Q: The target is a DNA polymerase beta domain protein region from Halobacteria: MFQAPVRAFVHRVRESVEEADAIEGLVGIVVFGSVARGTADRGSDIDLFVVVDGDRTTARRLVTDVVGDLRGQRFDGDRFDFEPYVESAASAKRAREKLQEVFEEGLTVYGDDQLQSIRKAVFADE

The starting minibinder is: QLPASIRLFEGGILFETKDENGNIVYYLYYFDKEMIAIVKKSSDPNSGWSPLTDEEFDRFMKIAYKNKPKNQKLEEKLLAAKKAQ

Folding the sequences together gives this model.
């Protein structure tokens, strides 16, 4: 039930980021929460973590616009609520507690090699 | 049913497990040239791959989650290998 909306989110975000001058590139998208655990139902939000190399505020605006469009669409007759979490490569390292949760339970659905560097930084000892 | 044998296979992560009927099923999780994740299934990896139904996607997600330590370690190797150097 969640395959099509997740794929749509990934394709739309990648397209929006590629068109944005303020963002160098899309680093990663990770689905987490109940969808990633395989326990989601009709009432579940789709939790998605997005990391960009570039301006976080611009990335959040682009992702908010994508979510607005996708909430208006039906996937096999169903509509879905998306809960995005958006960070830059730099700000992700400061959001360690949330991102440890994301990386421990999530499945990567878009991955640039820089995503590995962020994962390492999030789990590094202080 | 949830335990899976997990290894690197042909540029992806191969999960060998059983479906809800007890038949052996393979999932291949990999990243395409645009770095987008794809999951496909097969009854025999040497005979070809098919797309997942929504039910199979939900089942794969649960299997990947229950095997997260191994899946994460292999994913790190896949992403490092996609780097063109």
């Amino acid at each position: 039930m969640f395959q099509a909306p997740v794929r749509a989110f990934v394709h739309r975000v990648r397209e929006s980021v590629e068109e944005a001058d303020a963002i160098e590139g899309l680093v990663g998208i990770v689905v987490f929460g109940s969808v990633a655990r395989g326990t989601a139902d009709r009432g579940s939000d789709i939790d998605l973590f997005v990391v960009v190399d570039g301006d976080r505020t611009t990335a959040r605006r682009l992702v908010t616009d994508v979510v607005g469009d996708l909430r208006g669409q039906r996937f096999d007759g169903d509509r879905f609520d998306f809960e995005p979490y958006v960070e830059s490569a730099a700000s992700a390292k400061r959001a360690r507690e949330k991102l440890q949760e994301v990386f421990e339970e999530g499945l990567t659905v878009y991955g640039d090699d820089q995503l590995q560097s962020i994962r390492k930084a999030v789990f590094a000892d202080e | 049913q949830l335990p899976a044998s997990i290894r690197l296979f042909e540029g992806g992560i191969l999960f060998e497990t059983k479906d809800e009927n007890g038949n052996i099923v393979y999932y291949l999780y990999y990243f395409d040239k645009e770095m987008i994740a794809i999951v496909k299934k097969s009854s025999d990896p040497n005979s070809g791959w098919s797309p997942l139904t929504d039910e199979e996607f939900d089942r794969f997600m649960k299997i990947a989650y229950k095997n997260k330590p191994k899946n994460q370690k292999l994913e790190e190797k896949l992403l490092a290998a996609k780097k063109a150097q």

A: All structures and binding effects here are predicted by computation, not measured in a laboratory.

Q: The first mutant swaps binder leucine 52 to tyrosine, methionine 61 to leucine and glutamate 76 to arginine. Originally, these touch target Gln3, Ala36/Leu107 and Gln116/Arg119, respectively. What happens?

A: It ranks far lower, with no reliable binding position. Arg76 may repel target Arg119, formerly a salt-bridge partner.

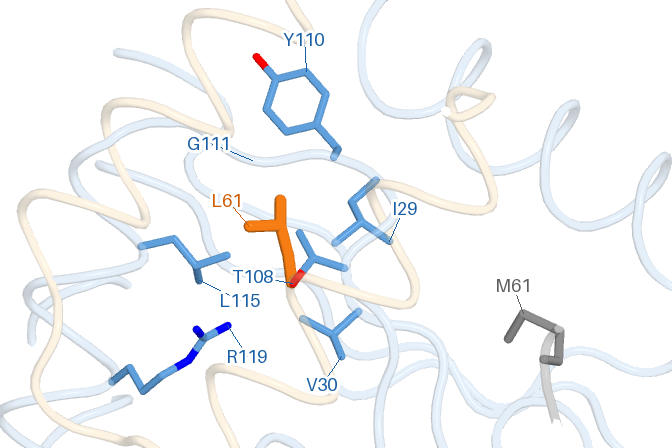
Methionine 61 to leucine, overlaid on the starting pose near target Thr108 and Tyr110, with the old side chain gray, the new orange and target residues blue. In every panel, a dashed line is a polar contact in that particular model; the text goes by what most predictions agree on, which may be fewer bonds.

Q: What about aspartate 54 to glutamate, lysine 68 to arginine and asparagine 71 to serine? Helical Asp54 touches target Met1 near Asp76, loop residue Lys68 hydrogen-bonds to the target's Phe103 and Gly106 backbone, and Asn71 grazes target Leu107.

A: This is expected to enhance affinity and becomes the current lead. Glu54 hydrogen-bonds to the target backbone from Met1 to Ala4, and Arg68 to that of Ala36, Glu105 and Gly106. Ser71 makes no lasting contact. Longer reach and arginine's extra donors may help, though no swap is isolated.

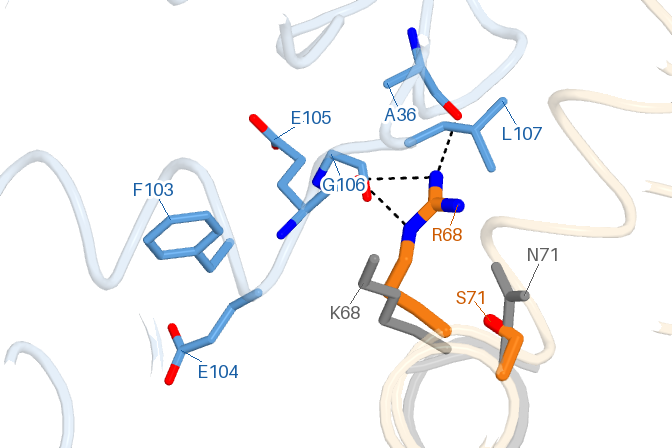
Lysine 68 to arginine and asparagine 71 to serine, beside target Ala36 and Phe103 through Leu107.

Q: Next come phenylalanine 57 to glutamate, arginine 68 to glutamate and leucine 79 to tyrosine. Phe57 rests against target Phe2/Gln3, Arg68 has those backbone bonds, and Leu79 meets target Gly111/Gln116.

A: Predicted affinity drops sharply, and docking is uncertain. Glutamate can neither mimic an aromatic face nor donate hydrogen bonds to carbonyls.

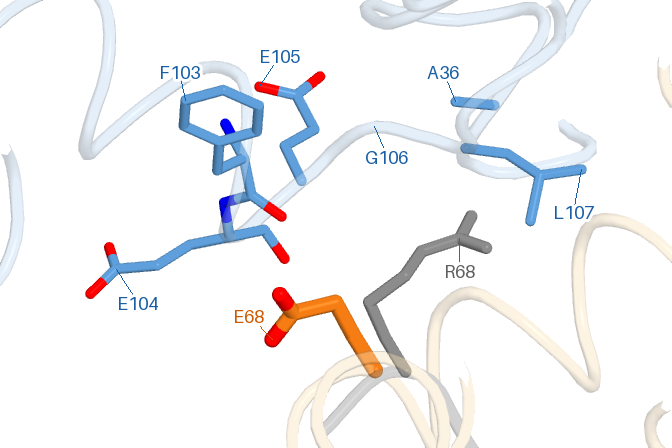
Arginine 68 to glutamate, near target Ala36, Glu105 and Gly106.

Q: And isoleucine 36 to glutamine, methionine 61 to phenylalanine and tyrosine 65 to isoleucine? Ile36, on a strand, touches target Val10/Arg14/Tyr110. In the first helix, Met61 touches target Val31/Ala36/Leu107, and Tyr65 target Arg37/Glu105.

A: The mutant ranks much lower. On the target, Gln36 keeps only Val10, Phe61 adds Val35, and Ile65 shifts to Ala36/Gly106. Polar glutamine probably suits the greasy patch poorly.

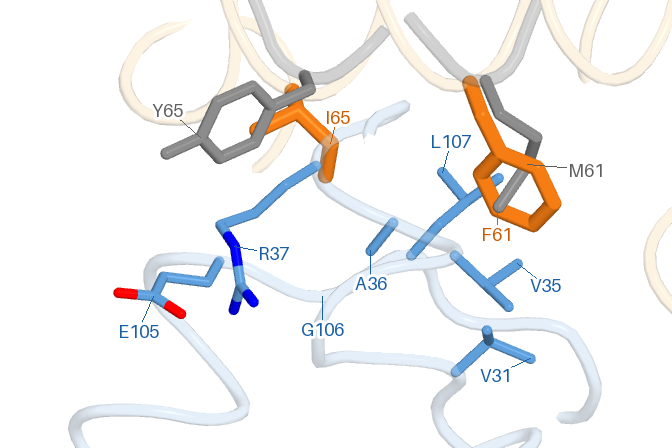
Methionine 61 to phenylalanine and tyrosine 65 to isoleucine, around target Val35, Ala36 and Arg37.

Q: Suppose tyrosine 65 to isoleucine accompanies phenylalanine 31 to leucine and lysine 83 to arginine? Strand residue Phe31 lies against target Thr108, and Lys83 touches target Asp113.

A: That is expected to reduce affinity greatly. Arg83 forms a salt bridge with Asp113, but Leu31 leaves Thr108, Ile65 loses target Arg37, and binder Arg68 again loses target Glu105. The aromatic rings may supply reach these replacements lack.

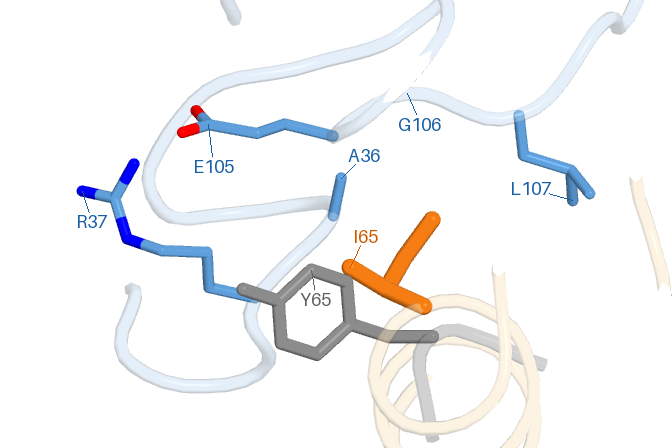
Tyrosine 65 to isoleucine, beside target Ala36, Arg37 and Glu105.

Q: How about alanine 37 to phenylalanine and glutamate 75 to asparagine? Ala37 pairs backbones with target Val109. Glu75, in the second helix, hydrogen-bonds to target Thr108 and salt-bridges Arg119.

A: It ranks far lower. Asn75 loses both bonds, and the backbone pairings with target Val109 and Gly111 disappear. The bulky ring may pry the strands apart.

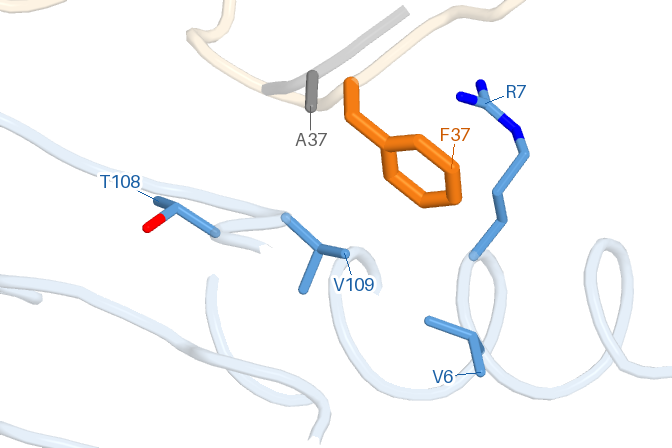
Alanine 37 to phenylalanine, near target Val6, Arg7 and Val109.

Q: Consider phenylalanine 31 to valine, methionine 35 to glycine and glutamate 54 to aspartate. Phe31 meets target Thr108, strand residue Met35 covers target Tyr110 through Asp112, and Glu54 holds the target's amino terminus.

A: Affinity is expected to fall. Val31 loses Thr108, Gly35 retains only a backbone bond to target Gly111, and Asp54 loses its hydrogen bonds. All three may simply be too short.

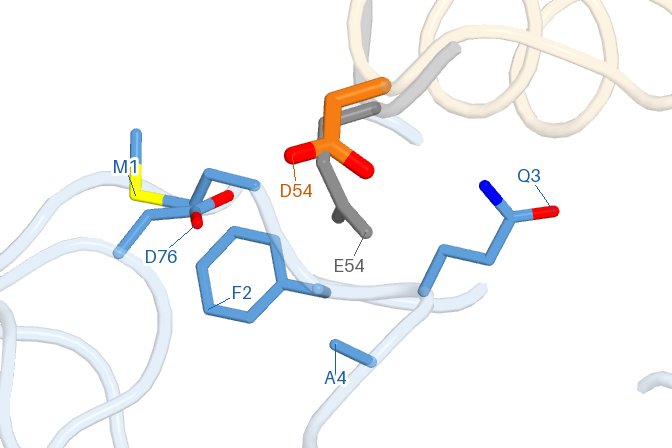
Glutamate 54 to aspartate, with target Met1 through Ala4 and Asp76.

Q: What of alanine 37 to proline with tyrosine 65 to isoleucine, at the contacts with target Val109 and Arg37/Glu105?

A: The pair ranks much lower, without a dependable pose. Proline lacks the amide hydrogen used in strand pairing, a plausible cause.

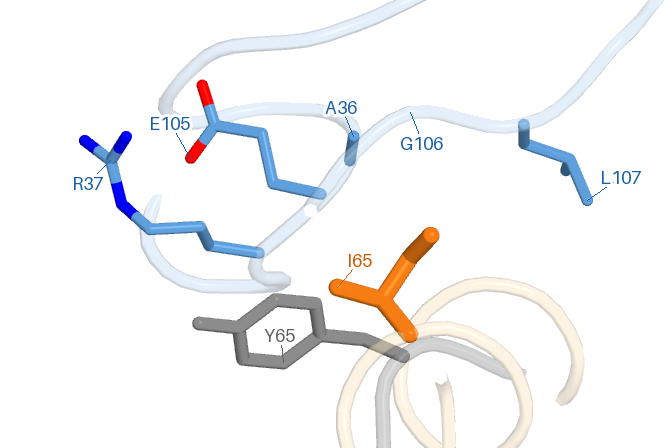
Tyrosine 65 to isoleucine, near target Arg37 and Glu105.

Q: And phenylalanine 31 to leucine with glutamate 75 to tyrosine, where both originals touch target Thr108?

A: A large loss of affinity is predicted. Leu31 has no stable contact. Tyr75 still touches Thr108 and bonds to the target's Gly111 backbone, but the Arg119 salt bridge is gone, which probably matters.

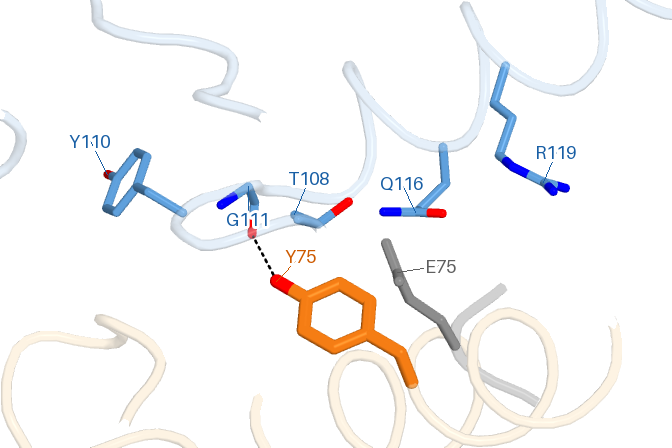
Glutamate 75 to tyrosine, among target Thr108, Gly111 and Arg119.

Q: Now take glutamate 34 to tyrosine and glutamate 75 to lysine. Glu34, in a loop, salt-bridges target Arg14, as Glu75 does target Arg119.

A: This ranks far lower. Tyr34 merely leans on Arg14, while Lys75 skims target Gly106/Leu107. Both salt bridges vanish, and Arg119 likely repels the lysine.

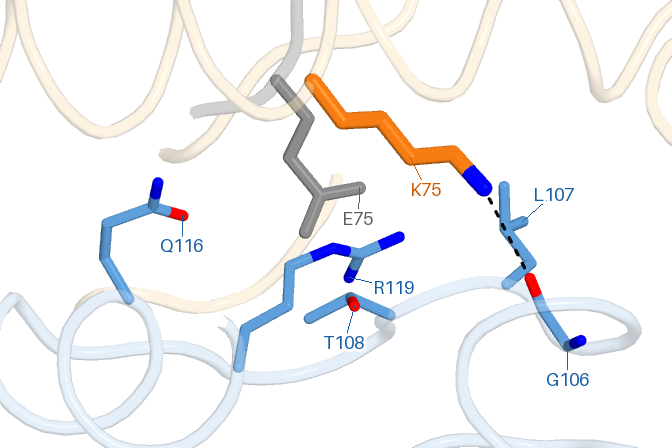
Glutamate 75 to lysine, near target Leu107, Thr108 and Arg119.

Q: What if glutamate 34 to aspartate joins tyrosine 65 to phenylalanine and glutamate 75 to phenylalanine? The originals meet target Arg14, Arg37/Glu105 and Thr108/Arg119.

A: Expected affinity falls steeply, with no trustworthy pose. Losing the charge at 75 is a suspect, though the subtler swaps could contribute.

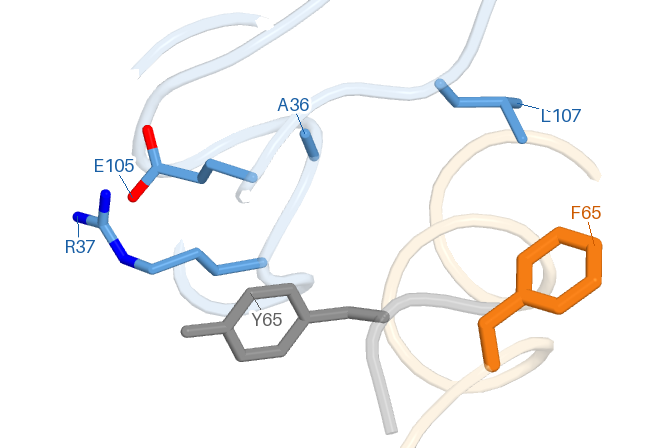
Tyrosine 65 to phenylalanine, overlaid on the lead's pose beside target Arg37 and Glu105.

Q: How do phenylalanine 31 to histidine and leucine 52 to asparagine fare? Phe31 touches target Thr108, and the loop backbone at Leu52 bonds to target Gln3.

A: They rank much lower, and the binder's placement is unclear. Both swaps add polarity, perhaps weakening hydrophobic packing.

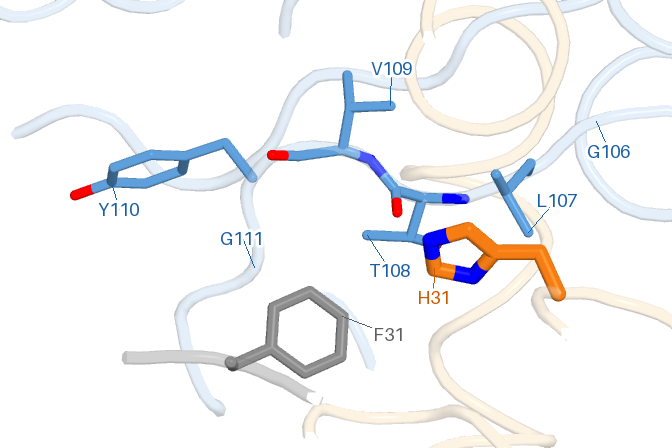
Phenylalanine 31 to histidine, overlaid on the lead's pose along target Gly106 through Gly111.

Q: And glutamate 54 to aspartate with arginine 68 to serine? Both originals make several hydrogen bonds to target backbone, at Met1 through Ala4 and at Ala36/Glu105/Gly106.

A: This is expected to reduce affinity. Asp54 bonds only to target Gln3 and sits near the like-charged target Asp76, while Ser68 bonds only to target Glu104. Length again seems useful.

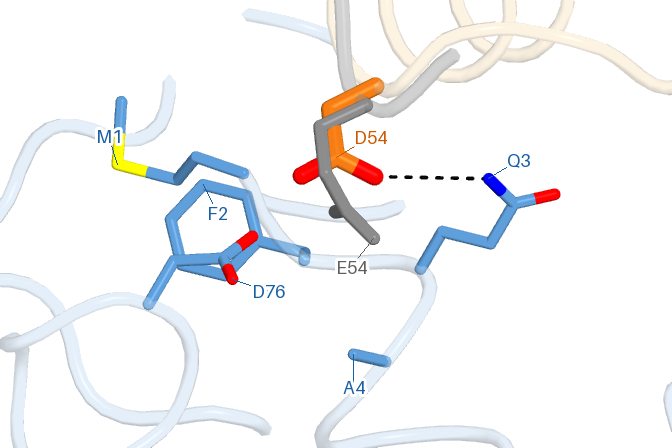
Glutamate 54 to aspartate, beside target Met1, Gln3 and Asp76.

Q: What about methionine 35 to lysine and phenylalanine 57 to tyrosine? Met35 lies along target Tyr110 through Asp112, and Phe57, in the first helix, against target Phe2/Gln3.

A: The mutant ranks higher and becomes the current lead. Both positions keep their contacts, and Lys35 adds a salt bridge to Asp112. Lysine's long stem and charged tip plausibly explain the gain, though Tyr57 may share the credit.

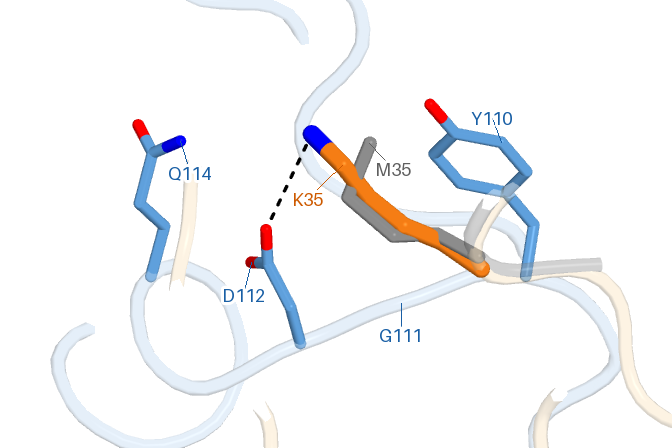
Methionine 35 to lysine, beside target Tyr110, Gly111 and Asp112.

Q: Then there are glutamate 76 to tyrosine, alanine 80 to histidine and glutamine 85 to lysine. Helical Glu76 touches target Gln116 and salt-bridges Arg119, Ala80 brushes target Asp113/Gln116, and terminal Gln85 has no steady partner.

A: These rank lower. Tyr76 keeps only Gln116, His80 grazes it, and Lys85 stays free. The lost salt bridge is the likeliest reason.

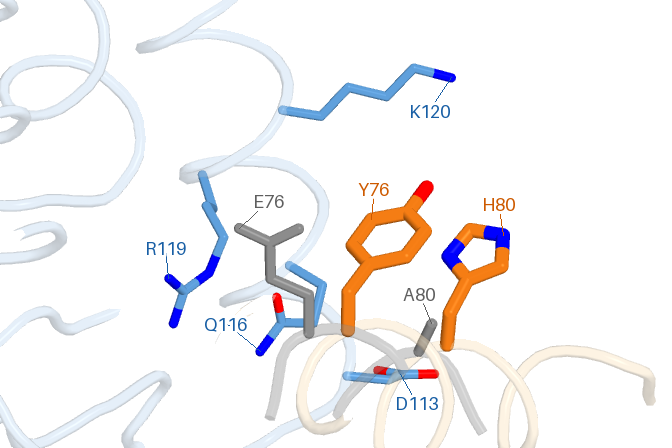
Glutamate 76 to tyrosine and alanine 80 to histidine, near target Asp113, Gln116 and Arg119.

Q: And glutamate 34 to methionine with tyrosine 57 to arginine, where the partners are target Arg14 and Phe2/Gln3?

A: Affinity is predicted to drop greatly, with no convincing docking. Giving up both a complementary charge and an aromatic ring may be responsible.

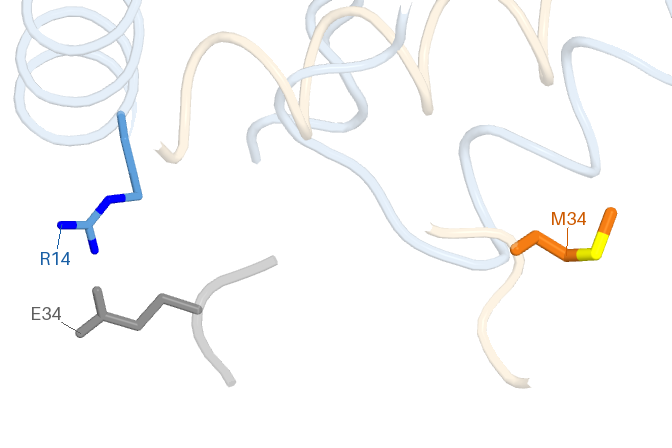
Glutamate 34 to methionine, overlaid on the lead's pose beside target Arg14.

Q: What follows from alanine 37 to valine and methionine 61 to arginine? Ala37 pairs with target Val109, and Met61 nestles against target Ala36/Leu107.

A: That ranks far lower, and no pose is credible. Valine may crowd the paired strands, while arginine brings charge to a nonpolar patch.

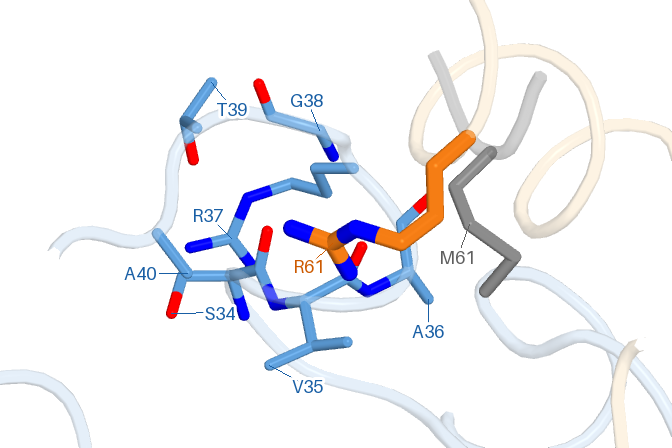
Methionine 61 to arginine, overlaid on the lead's pose near target Ala36 and Arg37.

Q: Which design is best overall?

A: The one carrying Lys35, Glu54, Tyr57, Arg68 and Ser71 ranks far higher than the start, with a confidently predicted interface: QLPASIRLFEGGILFETKDENGNIVYYLYYFDKEKIAIVKKSSDPNSGWSPLTEEEYDRFMKIAYKNRPKSQKLEEKLLAAKKAQ

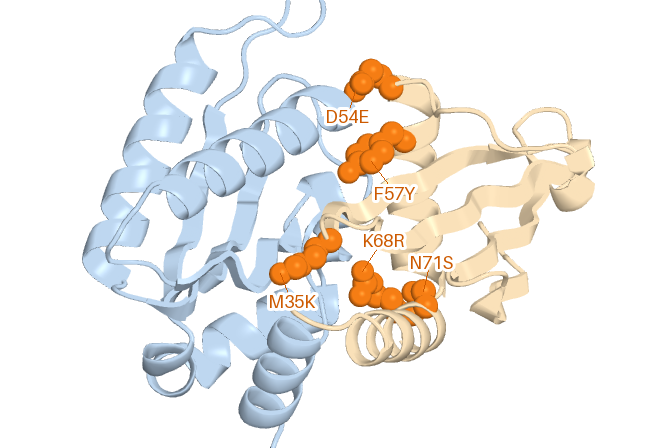
The final complex, with the target pale blue, the binder pale orange and the changed side chains as orange spheres.

Q: What does this target want from a binder?

A: The predictions favor a strand paired with target Val109 and Gly111, carrying small Ala37, hydrophobic Ile36 and a lysine at 35 for target Asp112. Around it, they favor aromatics at binder positions 31, 57 and 65, and flexible, nonpolar Met61. Binder Glu54 and Arg68 supply long side chains that bond to exposed target backbone, while glutamates at 34, 75 and 76 complement target Arg14 and Arg119.

The predictions argue against bulk or proline at 37, charge at 57 or 61, shorter side chains at 54 and 68, and removing those glutamates. Since every mutant combines swaps, each single-position preference remains an inference.